The target is a pentatricopeptide repeat-containing protein, At5g15300-like, from Petrosaviidae, possibly just one domain of it: MIRKSRRKREHAEIWPWCRSLRALRQIHGLMVVRGFLSDPSTLRELIFCSAISIPFAMPYALQLFDQIPHPDLFIWNTVIRGAAHTATPLDAVSLFSRMELSGARPNKLTFPFLLRACTKLSSPFLGSQFHSKILKLG

The starting binder is a 118-residue nanobody: EVQLVESGGGLVQPGGSLRLSCAASDYTFSDNVMGWYRQAPGKGREFVAAIPNPDLTEYADSVKGRFTISRDNSKNTVYLQMNSLRAEDTAVYYCAANLGYGSMELYWGQGTQVTVSS

Computed backbone of the complex, before any changes:
């Protein structure tokens, strides 16, 4: 799958090839062996591939996420987005609660997928609460 | 807990060859990504080579063309063939592995000494 994009200086080119669970496992293990997980961009790409790019890989994304001691805002927004598109969209609301309890501040990109989750949950009350939070940012 | 056991180190003259082996005991998983690091006296560990699967290899620029990493998944073993050895290749060589399962952990062997000297 990935032939020539394994060079450490070309790691930005490896991520478009992360399109299957098998490729994700290989890229993830390579990033660990190379010591690249200290780079926030590597963590963002792993989370994005597993939560968004690869179907049905959200459990892998959450396992990665739980090992990140201080997720940045991109990572929070990405796992919330991924969870909102699963069969259990309440997980996106739960992740948002964890985000706020951790002291991370949502931004305007946090909420569109929470609103989508509220629609799937048929909860206009939650939707109204998130709409209010969006207006206060703005 | 997995154990990584390196072998094959020793003393060799410049231009010589050595073959290192690293066997993973107590685990037989084919999902692991394995590699080699080295640490010269007074320096930090530096990446040498990695093999995410049998058909994919990655090398540090300093060893390209001279070192070859390979693996035998049936023996849970990774190899480093080191040719055209130079004095600057003198180091303790460590096997490293990520055992999969979504883990961010890197497991290390105890190391094997390679000395390149006249």
């Amino acid at each position: 799958m990935i032939r020539k994009s394994r060079r450490k200086r070309e790691h930005a080119e490896i991520w478009p090839w992360c399109r299957s669970l098998r490729a994700l496992r290989q890229i993830h293990g390579l990033m660990v062996v190379r010591g690249f997980l200290s780079d926030p961009s590597t963590l963002r790409e792993l989370i994005f591939c597993s939560a968004i790019s690869i179907p049905f890989a959200m459990p892998y994304a959450l396992q990665l996420f739980d090992q990140i001691p201080h997720p940045d805002l991109f990572i929070w927004n990405t796992v919330i987005r991924g969870a909102a598109h699963t069969a259990t969209p309440l997980d996106a609301v739960s992740l948002f609660s964890r985000m706020e309890l951790s002291g991370a501040r949502p931004n305007k990109l946090t909420f569109p997928f929470l609103l989508r989750a509220c629609t799937k949950l048929s909860s206009p009350f939650l939707g109204s609460q998130f709409h209010s939070k969006i207006l206060k940012l703005g | 807990e997995v154990q990584l056991v390196e072998s094959g180190g020793g003393l060799v003259q410049p231009g010589g060859s050595l073959r290192l082996s690293c066997a993973a005991s107590d685990y037989t998983f084919s999902d692991n990504v394995m590699g080699w690091y080295r640490q010269a006296p007074g320096k930090g560990r530096e990446f040498v080579a990695a093999i995410p699967n049998p058909d994919l290899t990655e090398y540090a620029d300093s060893v390209k063309g001279r070192f070859t990493i390979s693996r035998d998944n049936s023996k849970n073993t990774v190899y480093l063939q080191m040719n055209s050895l130079r004095a600057e290749d003198t180091a303790v060589y460590y096997c490293a592995a990520n055992l999969g399962y979504g883990s961010m952990e890197l497991y290390w062997g105890q190391g094997t000494q390679v000395t390149v000297s006249s």

The site is mostly helical. Target residues from Arg25 to Arg34 meet the nanobody's three binding loops (CDRs) and part of its framework, while CDR3 also reaches a hydrophobic patch around the target's Leu37 and Leu64. Numbering runs sequentially along each chain, not by an antibody scheme. None of these binders was made or tested, so every structure and binding effect is a prediction.

## Variant 1: Ser103→Asn

In CDR3, Ser103 makes a backbone hydrogen bond to the target's His28. With asparagine here, predicted binding is impaired.

Asn103 only grazes target His28, Val32 and Gln67, and the bond is gone. The larger side chain may keep the loop from settling close enough. The starting sequence remains the working design.

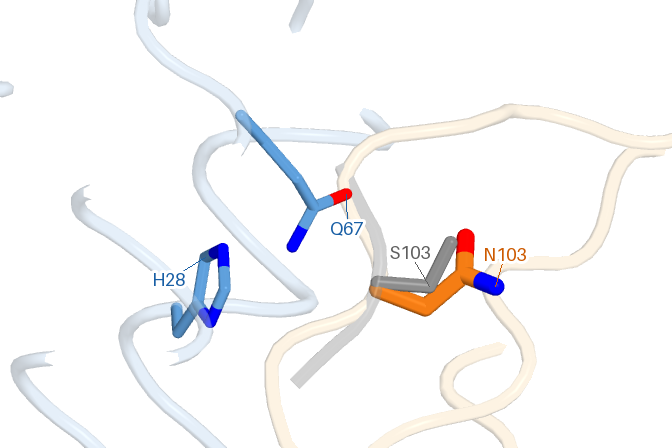
Ser103→Asn beside target His28 and Gln67, with the old side chain in gray, the new one in orange and target residues in blue. Here and below, any dashes link polar atoms that lie close in one sampled model; the text goes by what most predictions agree on, which may be fewer bonds.

## Variant 2: Gly35→Asp, Leu56→Ile, Ser103→Glu

The binder's Gly35 brushes target Val33, its Leu56 has no lasting contact, and its Ser103 bonds to target His28. Benchmarked against the working design, this variant ranks far lower for predicted binding.

No reliable bound arrangement emerges, so there are no contacts to interpret. Either new carboxylate could be costly to bury, but no single edit can be blamed. All three are dropped.

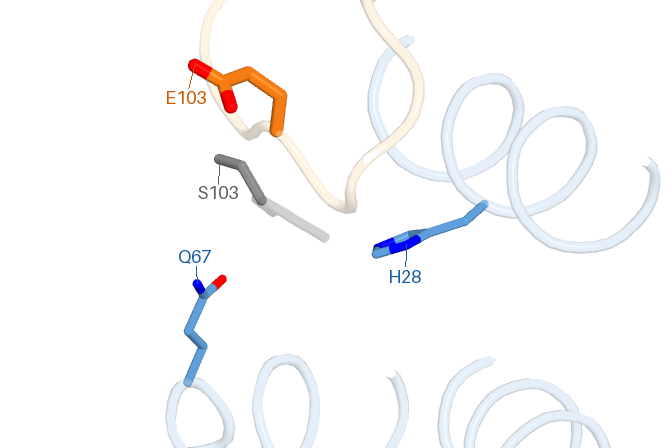
Ser103→Glu with target His28 and Gln67.

## Variant 3: Asn53→Ile, Glu58→Asp, Ala97→Ser

In CDR2, Asn53 hydrogen-bonds to target Gln26, while Glu58 rests on target Leu30 and forms a salt bridge with Arg34. CDR3's Ala97 skims target Val33. The binder bearing these edits is predicted to underperform the working design.

Ile53 still meets Gln26, now bonding through backbone. Asp58 keeps the salt bridge and bonds to target His11, and Ser97 makes no stable contact. Losing the asparagine amide might matter, but the effects cannot be separated.

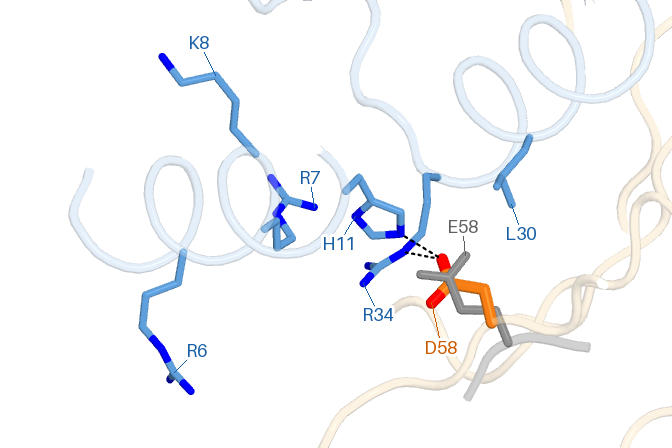
Glu58→Asp among target residues including His11, Leu30 and Arg34.

## Variant 4: Asn98→Met

Asn98, in CDR3, lies against target Gly29 and Val32. The methionine variant is expected to bind the target worse.

Met98 adds packing on target His28, but the binder's Tyr101 loses its backbone bond to target Gln63, and the two chains' Val33 residues part. A longer side chain this close to the helix probably displaces its neighbours.

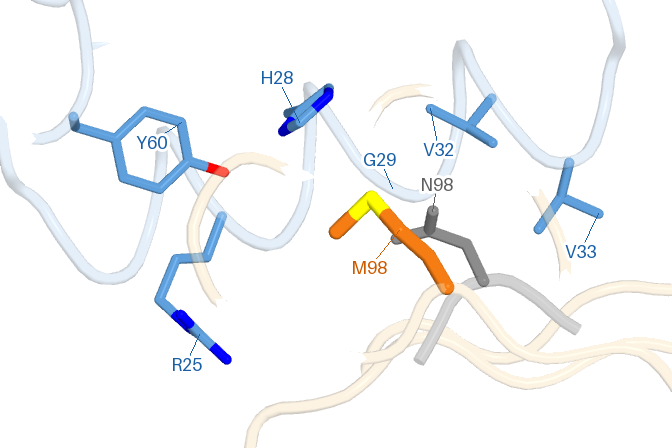
Asn98→Met with target residues including His28, Gly29 and Val32.

## Variant 5: Asn32→Asp, Glu58→Asp, Met104→Phe

CDR1's Asn32 has no settled contact, and Glu58 pairs with target Arg34. CDR3's Met104 nestles among target Leu37, Leu43, Leu64, Gln67 and Ile68. Under these edits, modelled binding improves.

Asp32 gains a salt bridge to target Arg25, Asp58 retains the one to Arg34, and Phe104 occupies the same patch as methionine. The new charge pair is a plausible cause, although this variant does not isolate it. All three edits enter the working design.

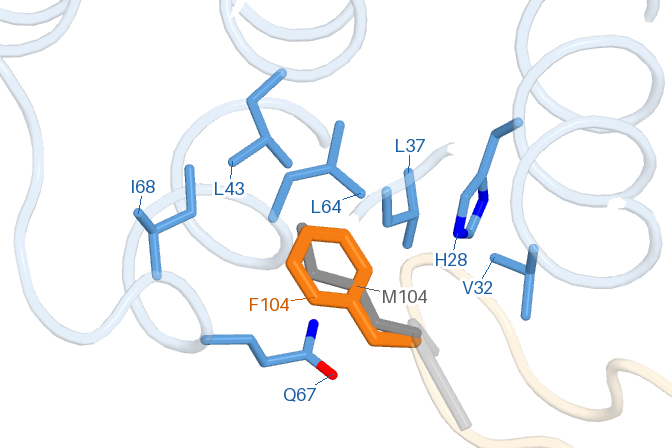
Met104→Phe amid target residues including Leu37, Leu43, Leu64 and Ile68.

## Variant 6: Asn98→Tyr

In the updated working design, Asn98 hydrogen-bonds to target Arg25 through both side chain and backbone, while still touching Gly29 and Val32. Against that design, the tyrosine variant ranks far lower for computed binding.

Tyr98 bonds to target His28 instead of Arg25, and the binder's Tyr101 and Phe104 lose their packing on target Tyr60 and Ile68, respectively. As with methionine, extra bulk seems to disturb the rest of CDR3.

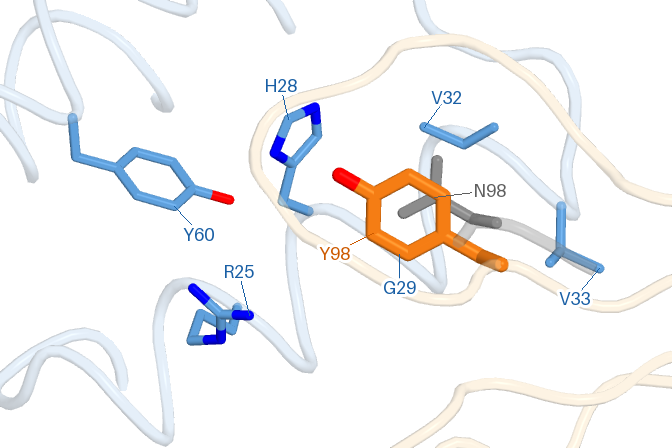
Asn98→Tyr near target Arg25, His28, Gly29 and Val32.

## Variant 7: Pro52→Gly

Pro52, in CDR2, sits against target Gln26 and Leu30. The binder bearing glycine is predicted to perform like the working design.

Gly52 hardly reaches Gln26, and neighbouring Asn53 lets go of it too. However, backbone hydrogen bonds appear from binder Asp31 to Gln26 and from Asn53 to target Arg22, which may offset the loss. Proline stays.

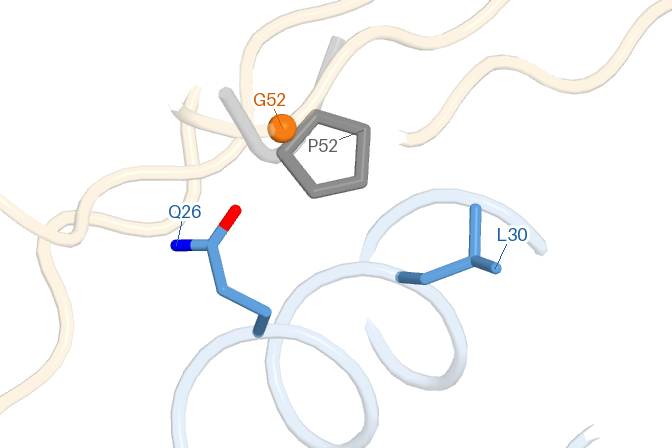
Pro52→Gly next to target Gln26 and Leu30.

## Variant 8: Gly102→Ala

CDR3's Gly102 offers only a backbone hydrogen bond to target Gln67. The alanine variant is expected to bind the target better.

Ala102 keeps that bond and now packs against target Tyr60, Gln63 and Leu64, while binder Tyr101 gains a hydrogen bond to Tyr60's backbone. The added methyl probably fills a small gap and may also make the loop less floppy. Ala102 is carried forward.

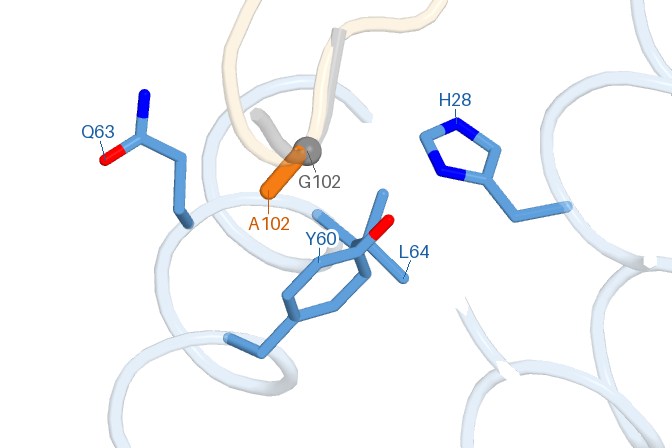
Gly102→Ala with target His28, Tyr60, Gln63 and Leu64.

## Variant 9: Gly35→Ser

Gly35, at the end of CDR1, makes only glancing contact with target Val33. With serine, predicted binding is preserved.

Ser35 rests more fully on that valine, while binder Phe104 slips off target His28. There appears to be room for a small side chain but no net benefit, so glycine remains.

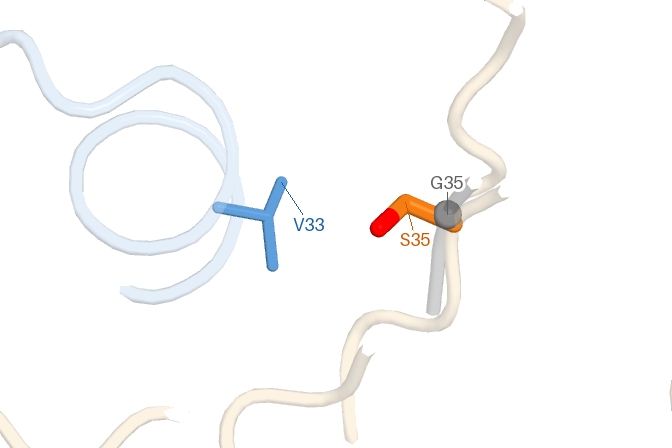
Gly35→Ser beside the target's Val33.

## Variant 10: Asp31→Glu, Tyr101→Pro, Phe104→Trp

CDR1's Asp31 forms a salt bridge with target Arg22. In CDR3, Tyr101 lies on target Tyr60 and Gln63, and Phe104 fills the hydrophobic patch. Compared with the working design, this variant ranks lower for predicted binding.

Glu31 keeps the salt bridge, but Pro101 scarcely meets the target. Trp104 covers the same patch, trading the backbone bond to target Gln67 for a bond to Leu64's backbone. Either CDR3 change could plausibly hurt, though neither is tested alone.

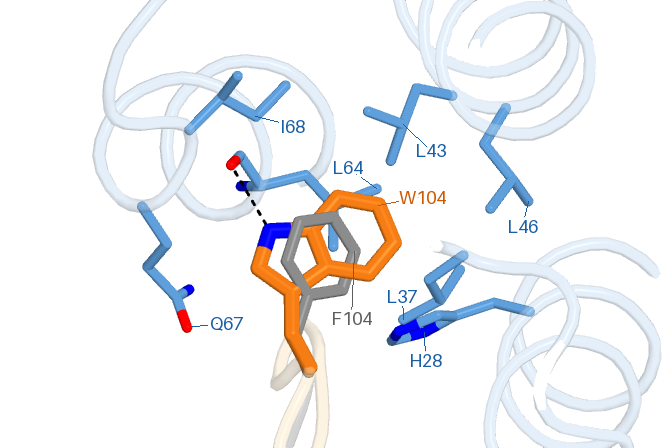
Phe104→Trp among target residues including Leu37, Leu64 and Gln67.

## Variant 11: Val33→Ser

The binder's Val33, in CDR1, touches target Gln26, Gly29 and Val33. With serine, the modelled binder performs like the working design.

Ser33 holds on to Gly29 and hydrogen-bonds to the backbone of target Leu30. That polar contact may compensate for the lost packing. Valine is retained.

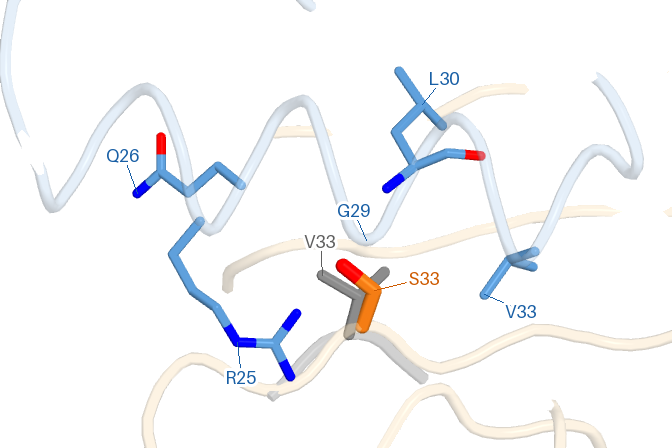
Val33→Ser facing target Gln26, Gly29, Leu30 and Val33.

## Variant 12: Phe104→Met

Phe104 contacts target His28, Leu37, Leu43, Leu46, Leu64, Gln67 and Ile68. The variant restoring methionine is expected to bind about equally well.

Met104 touches only Leu37, Leu64 and Gln67, keeping the backbone bond to Gln67. The ring's wider reach apparently adds little, which hints that variant 5 owed its gain to other edits. The working design is unchanged.

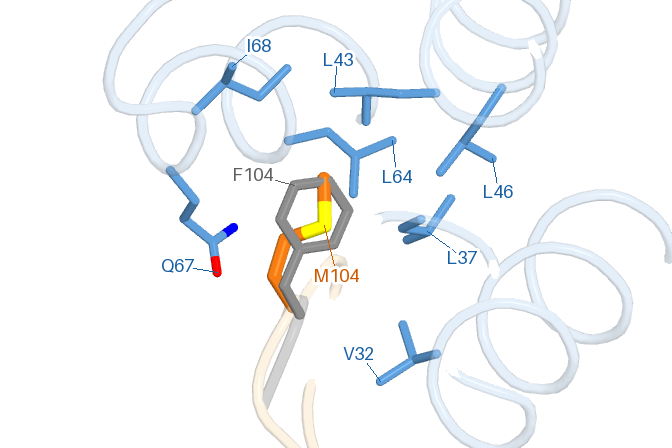
Phe104→Met with target residues including Leu37, Leu64 and Gln67.

## Variant 13: Asp31→Asn

The binder's Asp31 leans on target Arg22 and pairs with its charge. With the neutral amide, computed binding is preserved.

Asn31 loses the salt bridge and merely brushes target Arg25. The pairing with Arg22 seems dispensable, perhaps because water competes well for both partners. Aspartate stays.

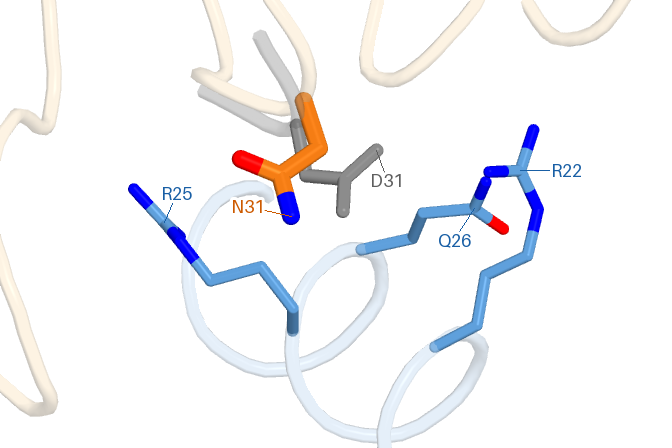
Asp31→Asn near target Arg22, Arg25 and Gln26.

## Variant 14: Tyr101→Asp

Tyr101 packs against target Tyr60 and Gln63 and hydrogen-bonds to Tyr60's backbone. Benchmarked against the working design, the aspartate variant ranks far lower for predicted binding.

Asp101 makes backbone bonds to target His28 and Tyr60, but the packing disappears. Proline also gave up that packing in variant 10, so the aromatic ring's broad surface is probably what matters here.

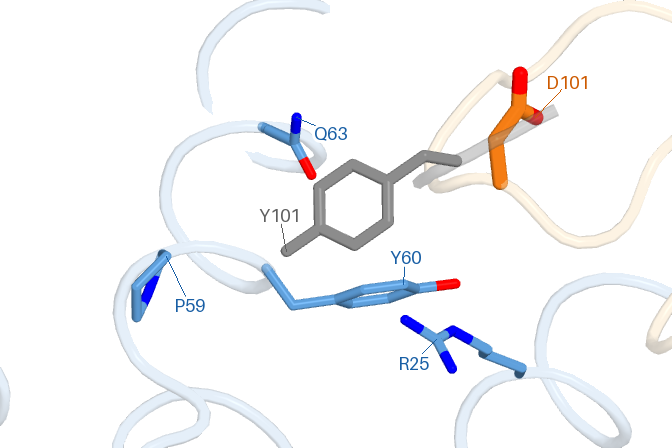
Tyr101→Asp with target Arg25, Pro59, Tyr60 and Gln63.

## Variant 15: Phe104→Leu

Phe104 spans the target's hydrophobic patch and makes a backbone bond to target Gln67. The binder bearing leucine is predicted to outperform the working design.

Leu104 keeps that bond and touches target Leu37, Leu64 and Gln67, while binder Asp31 gains a salt bridge to target Arg25. Methionine made the same local contacts without a gain, so those alone do not explain the result. Leucine's branched, less flexible shape may simply fit better. It joins the working design.

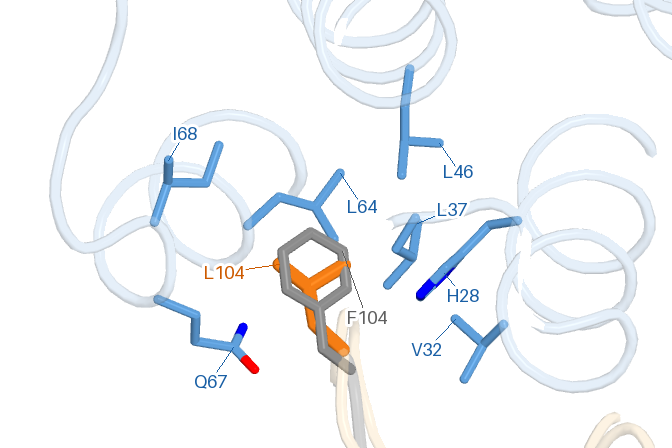
Phe104→Leu amid target residues including Leu37, Leu64 and Gln67.

## Variant 16: Asp32→Tyr

The binder's Asp32 forms a salt bridge with target Arg25. The tyrosine variant is expected to bind much worse.

Tyr32 finds no stable partner. Arg25 also loses its hydrogen bonds with binder Asn98 and its packing with binder Asp31, suggesting that Asp32 holds the arginine in place for a wider network.

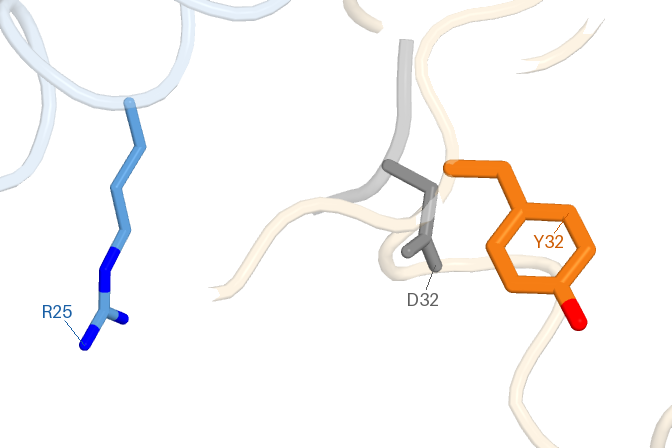
Asp32→Tyr beside target Arg25.

## What this target wants

The best design overall is variant 15: EVQLVESGGGLVQPGGSLRLSCAASDYTFSDDVMGWYRQAPGKGREFVAAIPNPDLTDYADSVKGRFTISRDNSKNTVYLQMNSLRAEDTAVYYCAANLGYASLELYWGQGTQVTVSS

It carries Asn32→Asp, Glu58→Asp, Gly102→Ala and Met104→Leu. Its interface is modelled with confidence, and its predicted binding is far better than that of the starting nanobody.

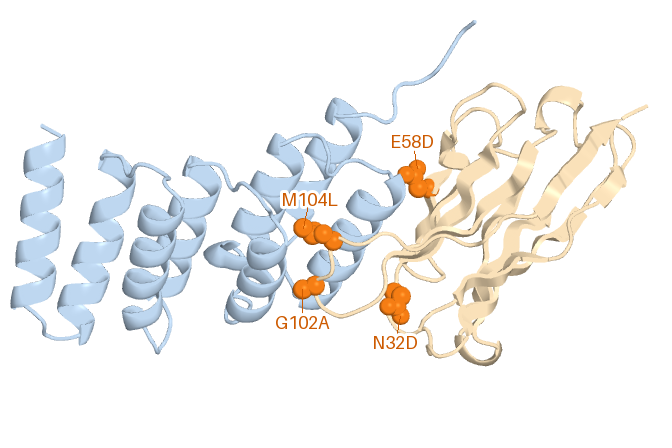
The whole final complex, with the target in pale blue, the binder in pale orange and side chains that differ from the start as orange spheres.

The predictions favor acidic partners for the target's arginines. The strongest case is binder Asp32, which engages target Arg25 alongside a compact, polar Asn98. Binder position 58 pairs with target Arg34 as either aspartate or glutamate, and the two were never compared alone.

In CDR3, they favor a close fit around the target's Tyr60 and Leu64: an aromatic ring at 101, a methyl at 102, a small serine at 103 and a hydrophobic side chain at 104, where leucine does best despite phenylalanine's wider reach.

Binder positions 31, 33, 35 and 52 each tolerate the single edit tried there, without gain. The changes to avoid, by these predictions, are adding bulk at 98 or 103, removing the ring at 101, and replacing the acid at 32 with a large neutral side chain.